# A nanobody against a Burkholderiaceae winged helix-turn-helix protein

The nanobody covered a partly acidic helical surface and the C-terminal tail of its target, a winged helix-turn-helix domain-containing protein from Burkholderiaceae. All structures and binding effects described here were computed rather than measured.

Target sequence: MNERKKSPRGASFPKEPVIRGGESTASIQMRMGRYYHALRQFWKSNGIDVQSTETTAQCERLAAILRLQGSRGLGSLEGRAAGGFVQLPTRISDLKEDGFDIASIPENKHGGDGLFHMRTARYVLISEPKRAAA

Starting nanobody: QVQLQESGGGLVEAGGSLRLSCLGSGLISSLLFTGWFRQAPGKEREFVASISVLGTLINYADSVKGRFTISRDNAKNTVYLQMSSLKPEDTAVYYCAGWRRGRYNVWGQGTQVTVSS

Predicted structure:
């Protein structure tokens, strides 16, 4: 029996749209937009507020999101659209330099523009540095 | 480059309170974590508390939990350690430390705290 160690607490995690053949770009754009808005609200309800563009603050916020989402991680399209991470790969690199172990997994996903994007990244937190050691 | 300077140390009676300040000479908010460490005579330097740049991640050593509070004011470029219910065992030099490149590698010069019986 598997224990769910990374499940979000409180509010339900937003359901990512399933895109079917023949759906218009405009329809996909609208549904993805609603998903990204819900995702941002989910983070806010868990104490993660998207309000600062300062690099180090962005790193803390990114780490908090990755911690919250566990093995699901964070897609690059999600990070840009819902999280405001214009330079997400750079923030990931900054966290790695600070001792975070983060996996990058390729995926193909529809974005907020309603278009299909090949070879985008999904980031998963593997481990955090121990802050109690000198 | 951030340089750290502690202040607020001194002599205080057991049961008393003291607030330490850690002022940066560059933006202390450029450090993902800032912490307090202490070193008593003849002992190894030990962790006291840490706070993340946004204040959402705070950690305390078991020996100070419930008595000490770490906080920050980024507008004043300062991290604080409010110490209450002080014991003679809290006597030490207290150091402010900044986390950079995977470890605490920015250190202040320290401030002496002496708790008398």
């Amino acid at each position: 029996m598997n224990e769910r160690k990374k499940s979000p607490r409180g509010a339900s995690f937003p359901k990512e749209p399933v895109i079917r053949g023949g759906e218009s770009t405009a329809s996909i754009q609208m549904r993805m937009g609603r998903y990204y808005h819900a995702l941002r609200q989910f983070w806010k309800s868990n104490g993660i507020d998207v309000q600062s563009t300062e690099t180090t603050a962005q790193c803390e916020r990114l780490a908090a999101i990755l911690r919250l989402q566990g093995s699901r991680g964070l897609g690059s399209l999600e990070g840009r659209a819902a999280g405001g991470f214009v330079q997400l790969p750079t923030r990931i690199s900054d966290l790695k330099e600070d001792g975070f172990d983060i996996a990058s997994i390729p995926e193909n996903k529809h974005g907020g523009d309603g278009l299909f994007h090949m070879r985008t990244a999904r980031y998963v937190l593997i481990s955090e540095p121990k802050r109690a050691a000198a | 480059q951030v340089q750290l300077q502690e202040s607020g140390g001194g002599l205080v009676e057991a049961g008393g309170s003291l607030r330490l300040s850690c002022l940066g000479s560059g933006l202390i908010s450029s450090l993902l974590f800032t912490g307090w460490f202490r070193q008593a005579p003849g002992k190894e330097r030990e962790f006291v508390a840490s706070i993340s740049v946004l204040g959402t991640l705070i950690n305390y050593a078991d020996s100070v939990k419930g008595r000490f509070t770490i906080s920050r004011d980024n507008a004043k470029n300062t991290v604080y350690l409010q110490m209450s219910s002080l014991k003679p065992e809290d006597t030490a030099v207290y150091y402010c430390a900044g986390w950079r490149r995977g470890r605490y590698n920015v250190w202040g010069q320290g401030t002496q705290v002496t708790v008398s019986s």

Numbering runs sequentially along each chain, without an antibody scheme. Residues belong to the nanobody unless marked as the target's.

## CDR contacts with the helices and tail

The first design carried F33Y/W99R. F33 had rested against target R131, while W99 lay against target D98, P129 and R131 and hydrogen-bonded to the aspartate's backbone. The pair was computed to be strongly unfavorable. No reliable complex emerged, possibly because arginine replaced a broad ring with positive charge beside target R131.

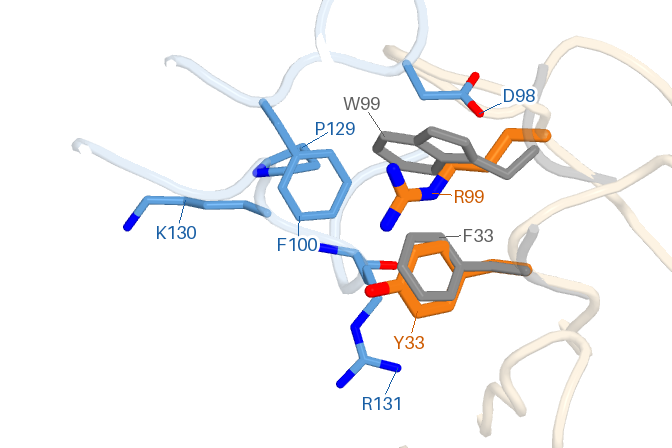
F33Y/W99R overlaid on the earlier pose near target D98 and R131, with old side chains gray, new ones orange and target residues blue. Dashes in these pictures mark polar contacts in a single prediction; some don't hold up in repeat predictions, and the text doesn't count them.

V53L/R101K changed a valine touching target T56 and E60 and an arginine salt-bridged to target E97. It was predicted to weaken binding. Both positions kept their backbone hydrogen bonds, but the packing against target E60 and the salt bridge disappeared, and either loss could have been responsible.

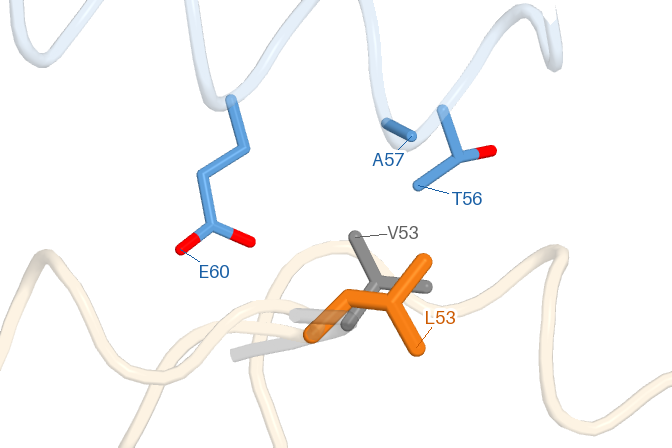
V53L beside target T56, A57 and E60.

V53D/I58W altered the same valine and an isoleucine that grazed target R131. Predicted binding weakened sharply. The nanobody could not be placed reliably, perhaps because target E60 repelled the new aspartate.

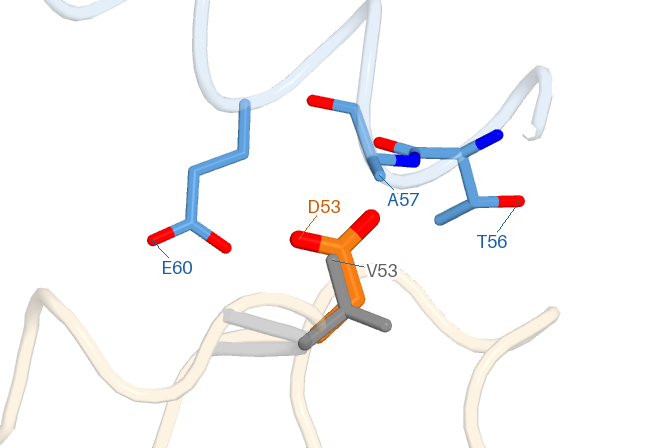
V53D overlaid on the earlier pose near target T56 and E60.

In L31F/Y104W, the leucine had only brushed target T56, whereas the tyrosine lay against target R131 and hydrogen-bonded to its backbone. The design was computed to be favorable and replaced the starting sequence as the running best. Both new residues repeated the old contacts, which left the gain unexplained.

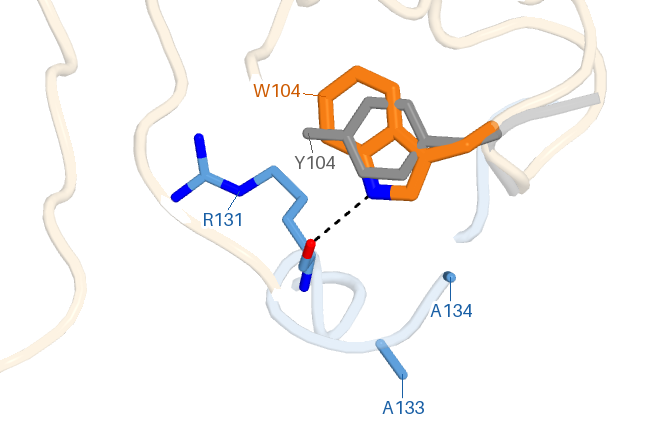
Y104W beside target R131, A133 and A134.

## CDR1 and CDR3 around target D98

S29E/L32F replaced a serine skimming target E54 and T56 and a leucine nestled among target T56, E60, D98 and F100. The computed effect was strongly unfavorable. F32 reached target C59 and L95 but left target D98, and several tail contacts vanished, suggesting that the larger ring shifted the nanobody.

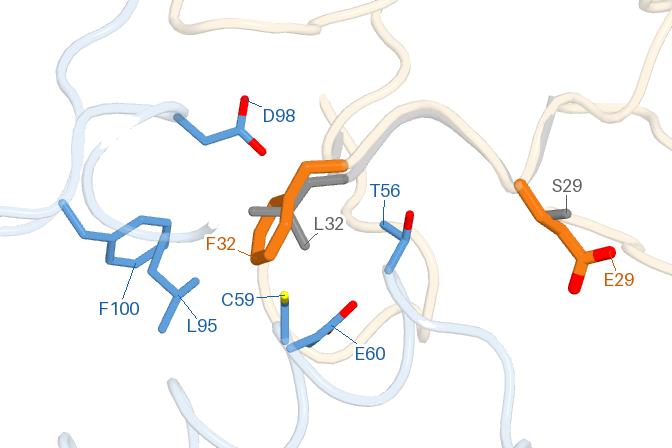
S29E/L32F with target T56, C59, L95 and F100.

W99Y/G102H changed the tryptophan spanning target D98, P129 and R131 and a glycine whose backbone bonded to target E97 and D98. It was predicted to weaken binding greatly. No dependable pose remained; the smaller ring may have spanned the gap poorly, or histidine may have strained the loop.

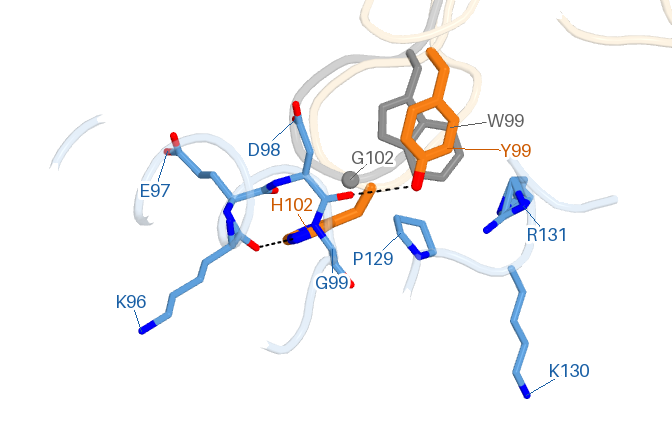
W99Y/G102H near target E97, D98, P129 and R131.

## CDR2 at target E60

S52G/T56I removed two hydroxyl groups that had hydrogen-bonded to target E60. It was predicted to strengthen binding greatly and became the running best. I56 packed against target I48 and E60, and L57 gained a backbone bond to that glutamate, which G52 scarcely touched. Added nonpolar contact and a resettled loop probably outweighed the lost bonds, although neither swap was tested alone.

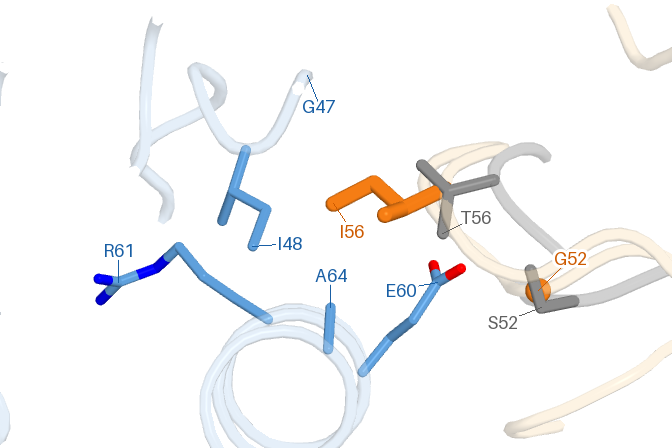
S52G/T56I beside target I48, E60 and A64.

## CDR1 and the tail-facing side of CDR3

S29T/W104I exchanged a serine at the fringe of target T56 and a tryptophan that now touched target A134 while bonding to the backbone of target R131. The result was computed to be unfavorable. I104 hardly reached the tail and could not form that side-chain bond, a plausible cause. W99 also lost its bond to target D98.

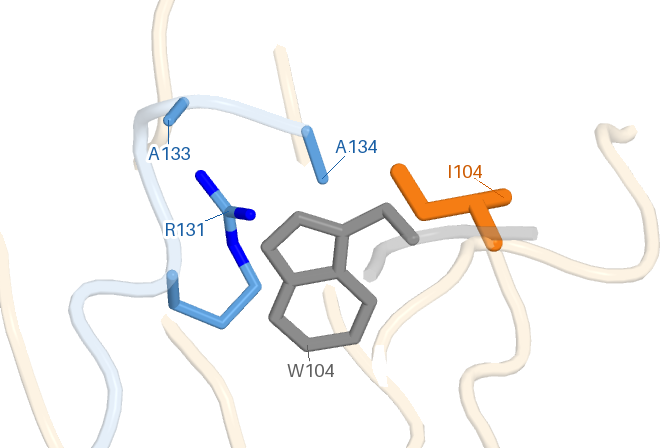
W104I beside target R131, A133 and A134.

L32H/W104E replaced that tryptophan and the leucine seated against target T56, C59, E60 and D98. Binding was predicted to weaken substantially. H32 contacted only target T56, adding a hydrogen bond, and E104 made no lasting contact. These polar side chains apparently could not reproduce the earlier packing.

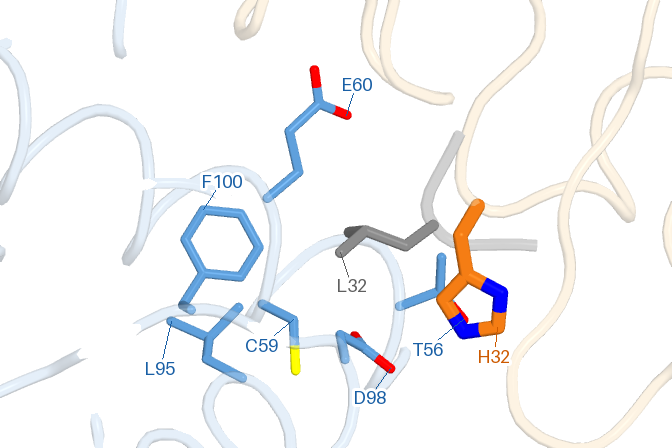
L32H among target T56, C59, E60 and D98.

## CDR1 and CDR2 around target I48 and E60

L32R/I56T altered the same leucine and restored threonine where isoleucine had met target I48 and E60. It was computed to be highly unfavorable. No credible pose was found, consistent with forcing a charge into a snug site while giving up nonpolar contact.

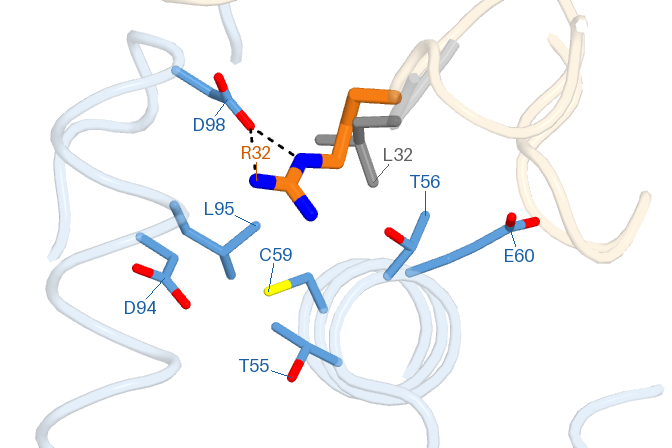
L32R near target C59, E60, D94 and D98.

S29L/I56K changed that isoleucine and the serine bordering target T56. The swaps were predicted to weaken binding severely. L29 stayed peripheral, while K56 bonded to the backbone of target G47 but left target I48, and L57 lost target A63. The new bond seemingly could not repay the lost hydrophobic packing.

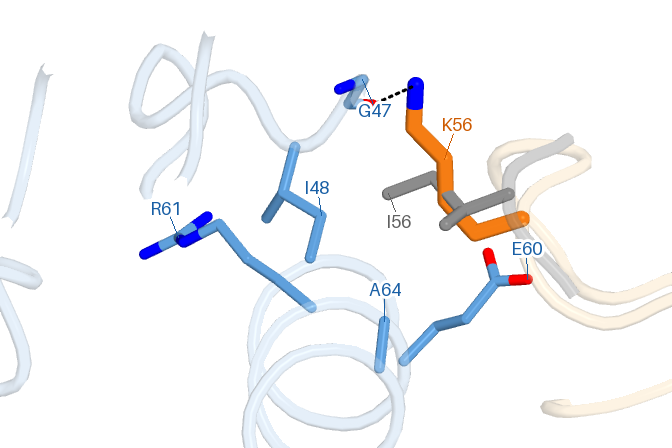
I56K beside target G47, I48 and E60.

## The loops across the helical face

In L54M/G102H, the leucine had touched target A57 and made a backbone bond to target E60, and the glycine had bonded to target E97 and D98. The computed effect was unfavorable. M54 kept its contacts, while H102 added a bond to target E97 but traded its bond to target D98 for packing. Glycine may have suited this backbone geometry better.

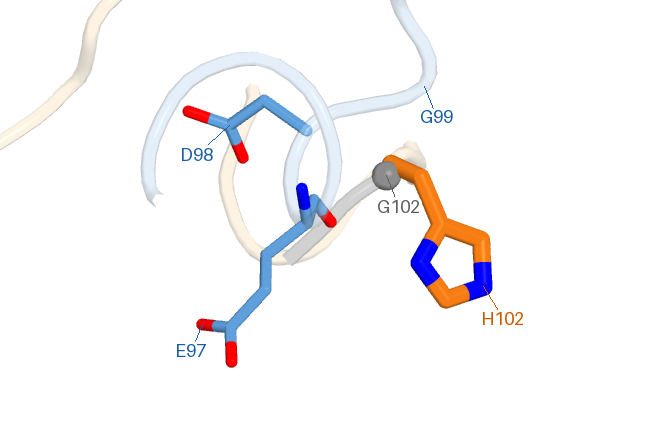
G102H beside target E97, D98 and G99.

G52T/R101L replaced the glycine near target E60 and an arginine that by then made only a backbone bond to target D98. It was predicted to weaken binding. L101 kept that bond and leaned on target E97. T52 bonded to target E60 as L57 lost its hold there, so threonine may have undone the earlier loop adjustment.

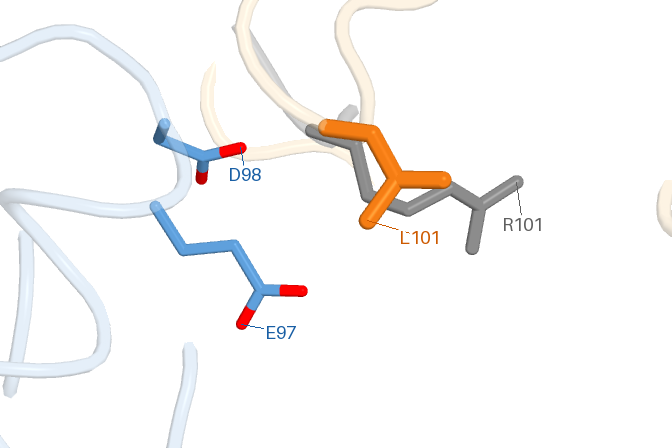
R101L beside target E97 and D98.

L32Y/G52Y substituted tyrosines for the leucine against target T56, C59, E60 and D98 and the glycine skirting target E60. The pair was computed to be very unfavorable. No trustworthy complex resulted, plausibly because the rings crowded the helix.

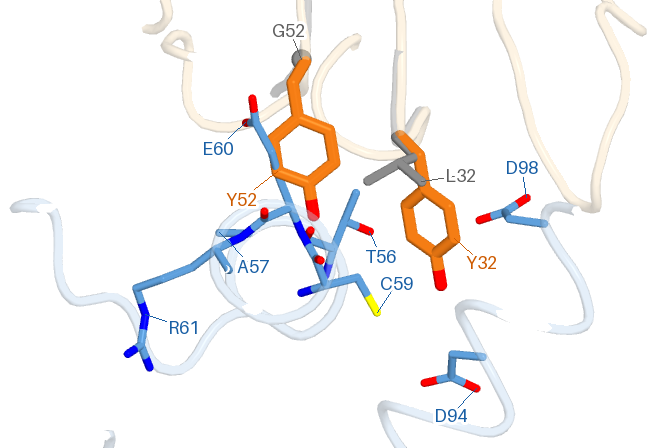
L32Y/G52Y overlaid on the earlier pose near target T56, C59 and E60.

G55K/L57S changed a glycine with little contact to target E60 and a leucine lying across target E60, A63 and A64. It was computed to be roughly neutral and was not carried forward. S57 kept the backbone bond to target E60 and added a hydrogen bond to target R131. Together with new packing by L54 and I56, this may have offset the missing leucine.

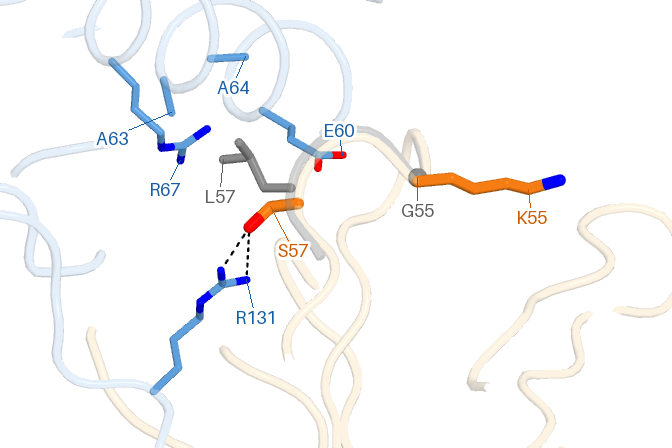
G55K/L57S near target E60, A63, A64 and R131.

## What the target surface favored

The best design overall combined L31F/Y104W with S52G/T56I and was predicted to bind far more strongly than the starting nanobody.

Final sequence: QVQLQESGGGLVEAGGSLRLSCLGSGLISSFLFTGWFRQAPGKEREFVASIGVLGILINYADSVKGRFTISRDNAKNTVYLQMSSLKPEDTAVYYCAGWRRGRWNVWGQGTQVTVSS

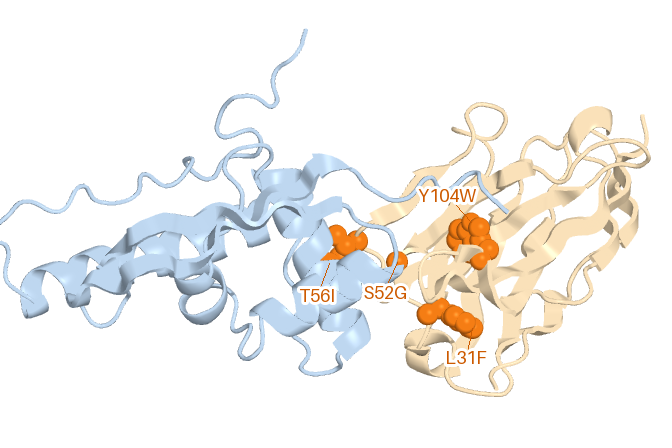
The final complex, with the target pale blue, the nanobody pale orange and the changed side chains as orange spheres.

The predictions favored holding target E60 through the backbone of V53, L54, I56 and L57, with glycine at position 52 and a hydrophobic side chain at 56 reaching target I48. They also favored leucine at 32 against the helices, tryptophan at 99 and 104 for packing and hydrogen bonding, and R101 and G102 beside target E97 and D98. The framework aromatics F37, F47 and W107 covered the tail but were never varied.

Predicted binding suffered in designs with aromatic or charged residues at 32, aspartate at 53, lysine at 56, or replacements for G52, G102 or either CDR3 tryptophan, whereas positions 55 and 57 jointly tolerated polar residues. Because every swap came paired with another, these preferences for single positions remain inferences.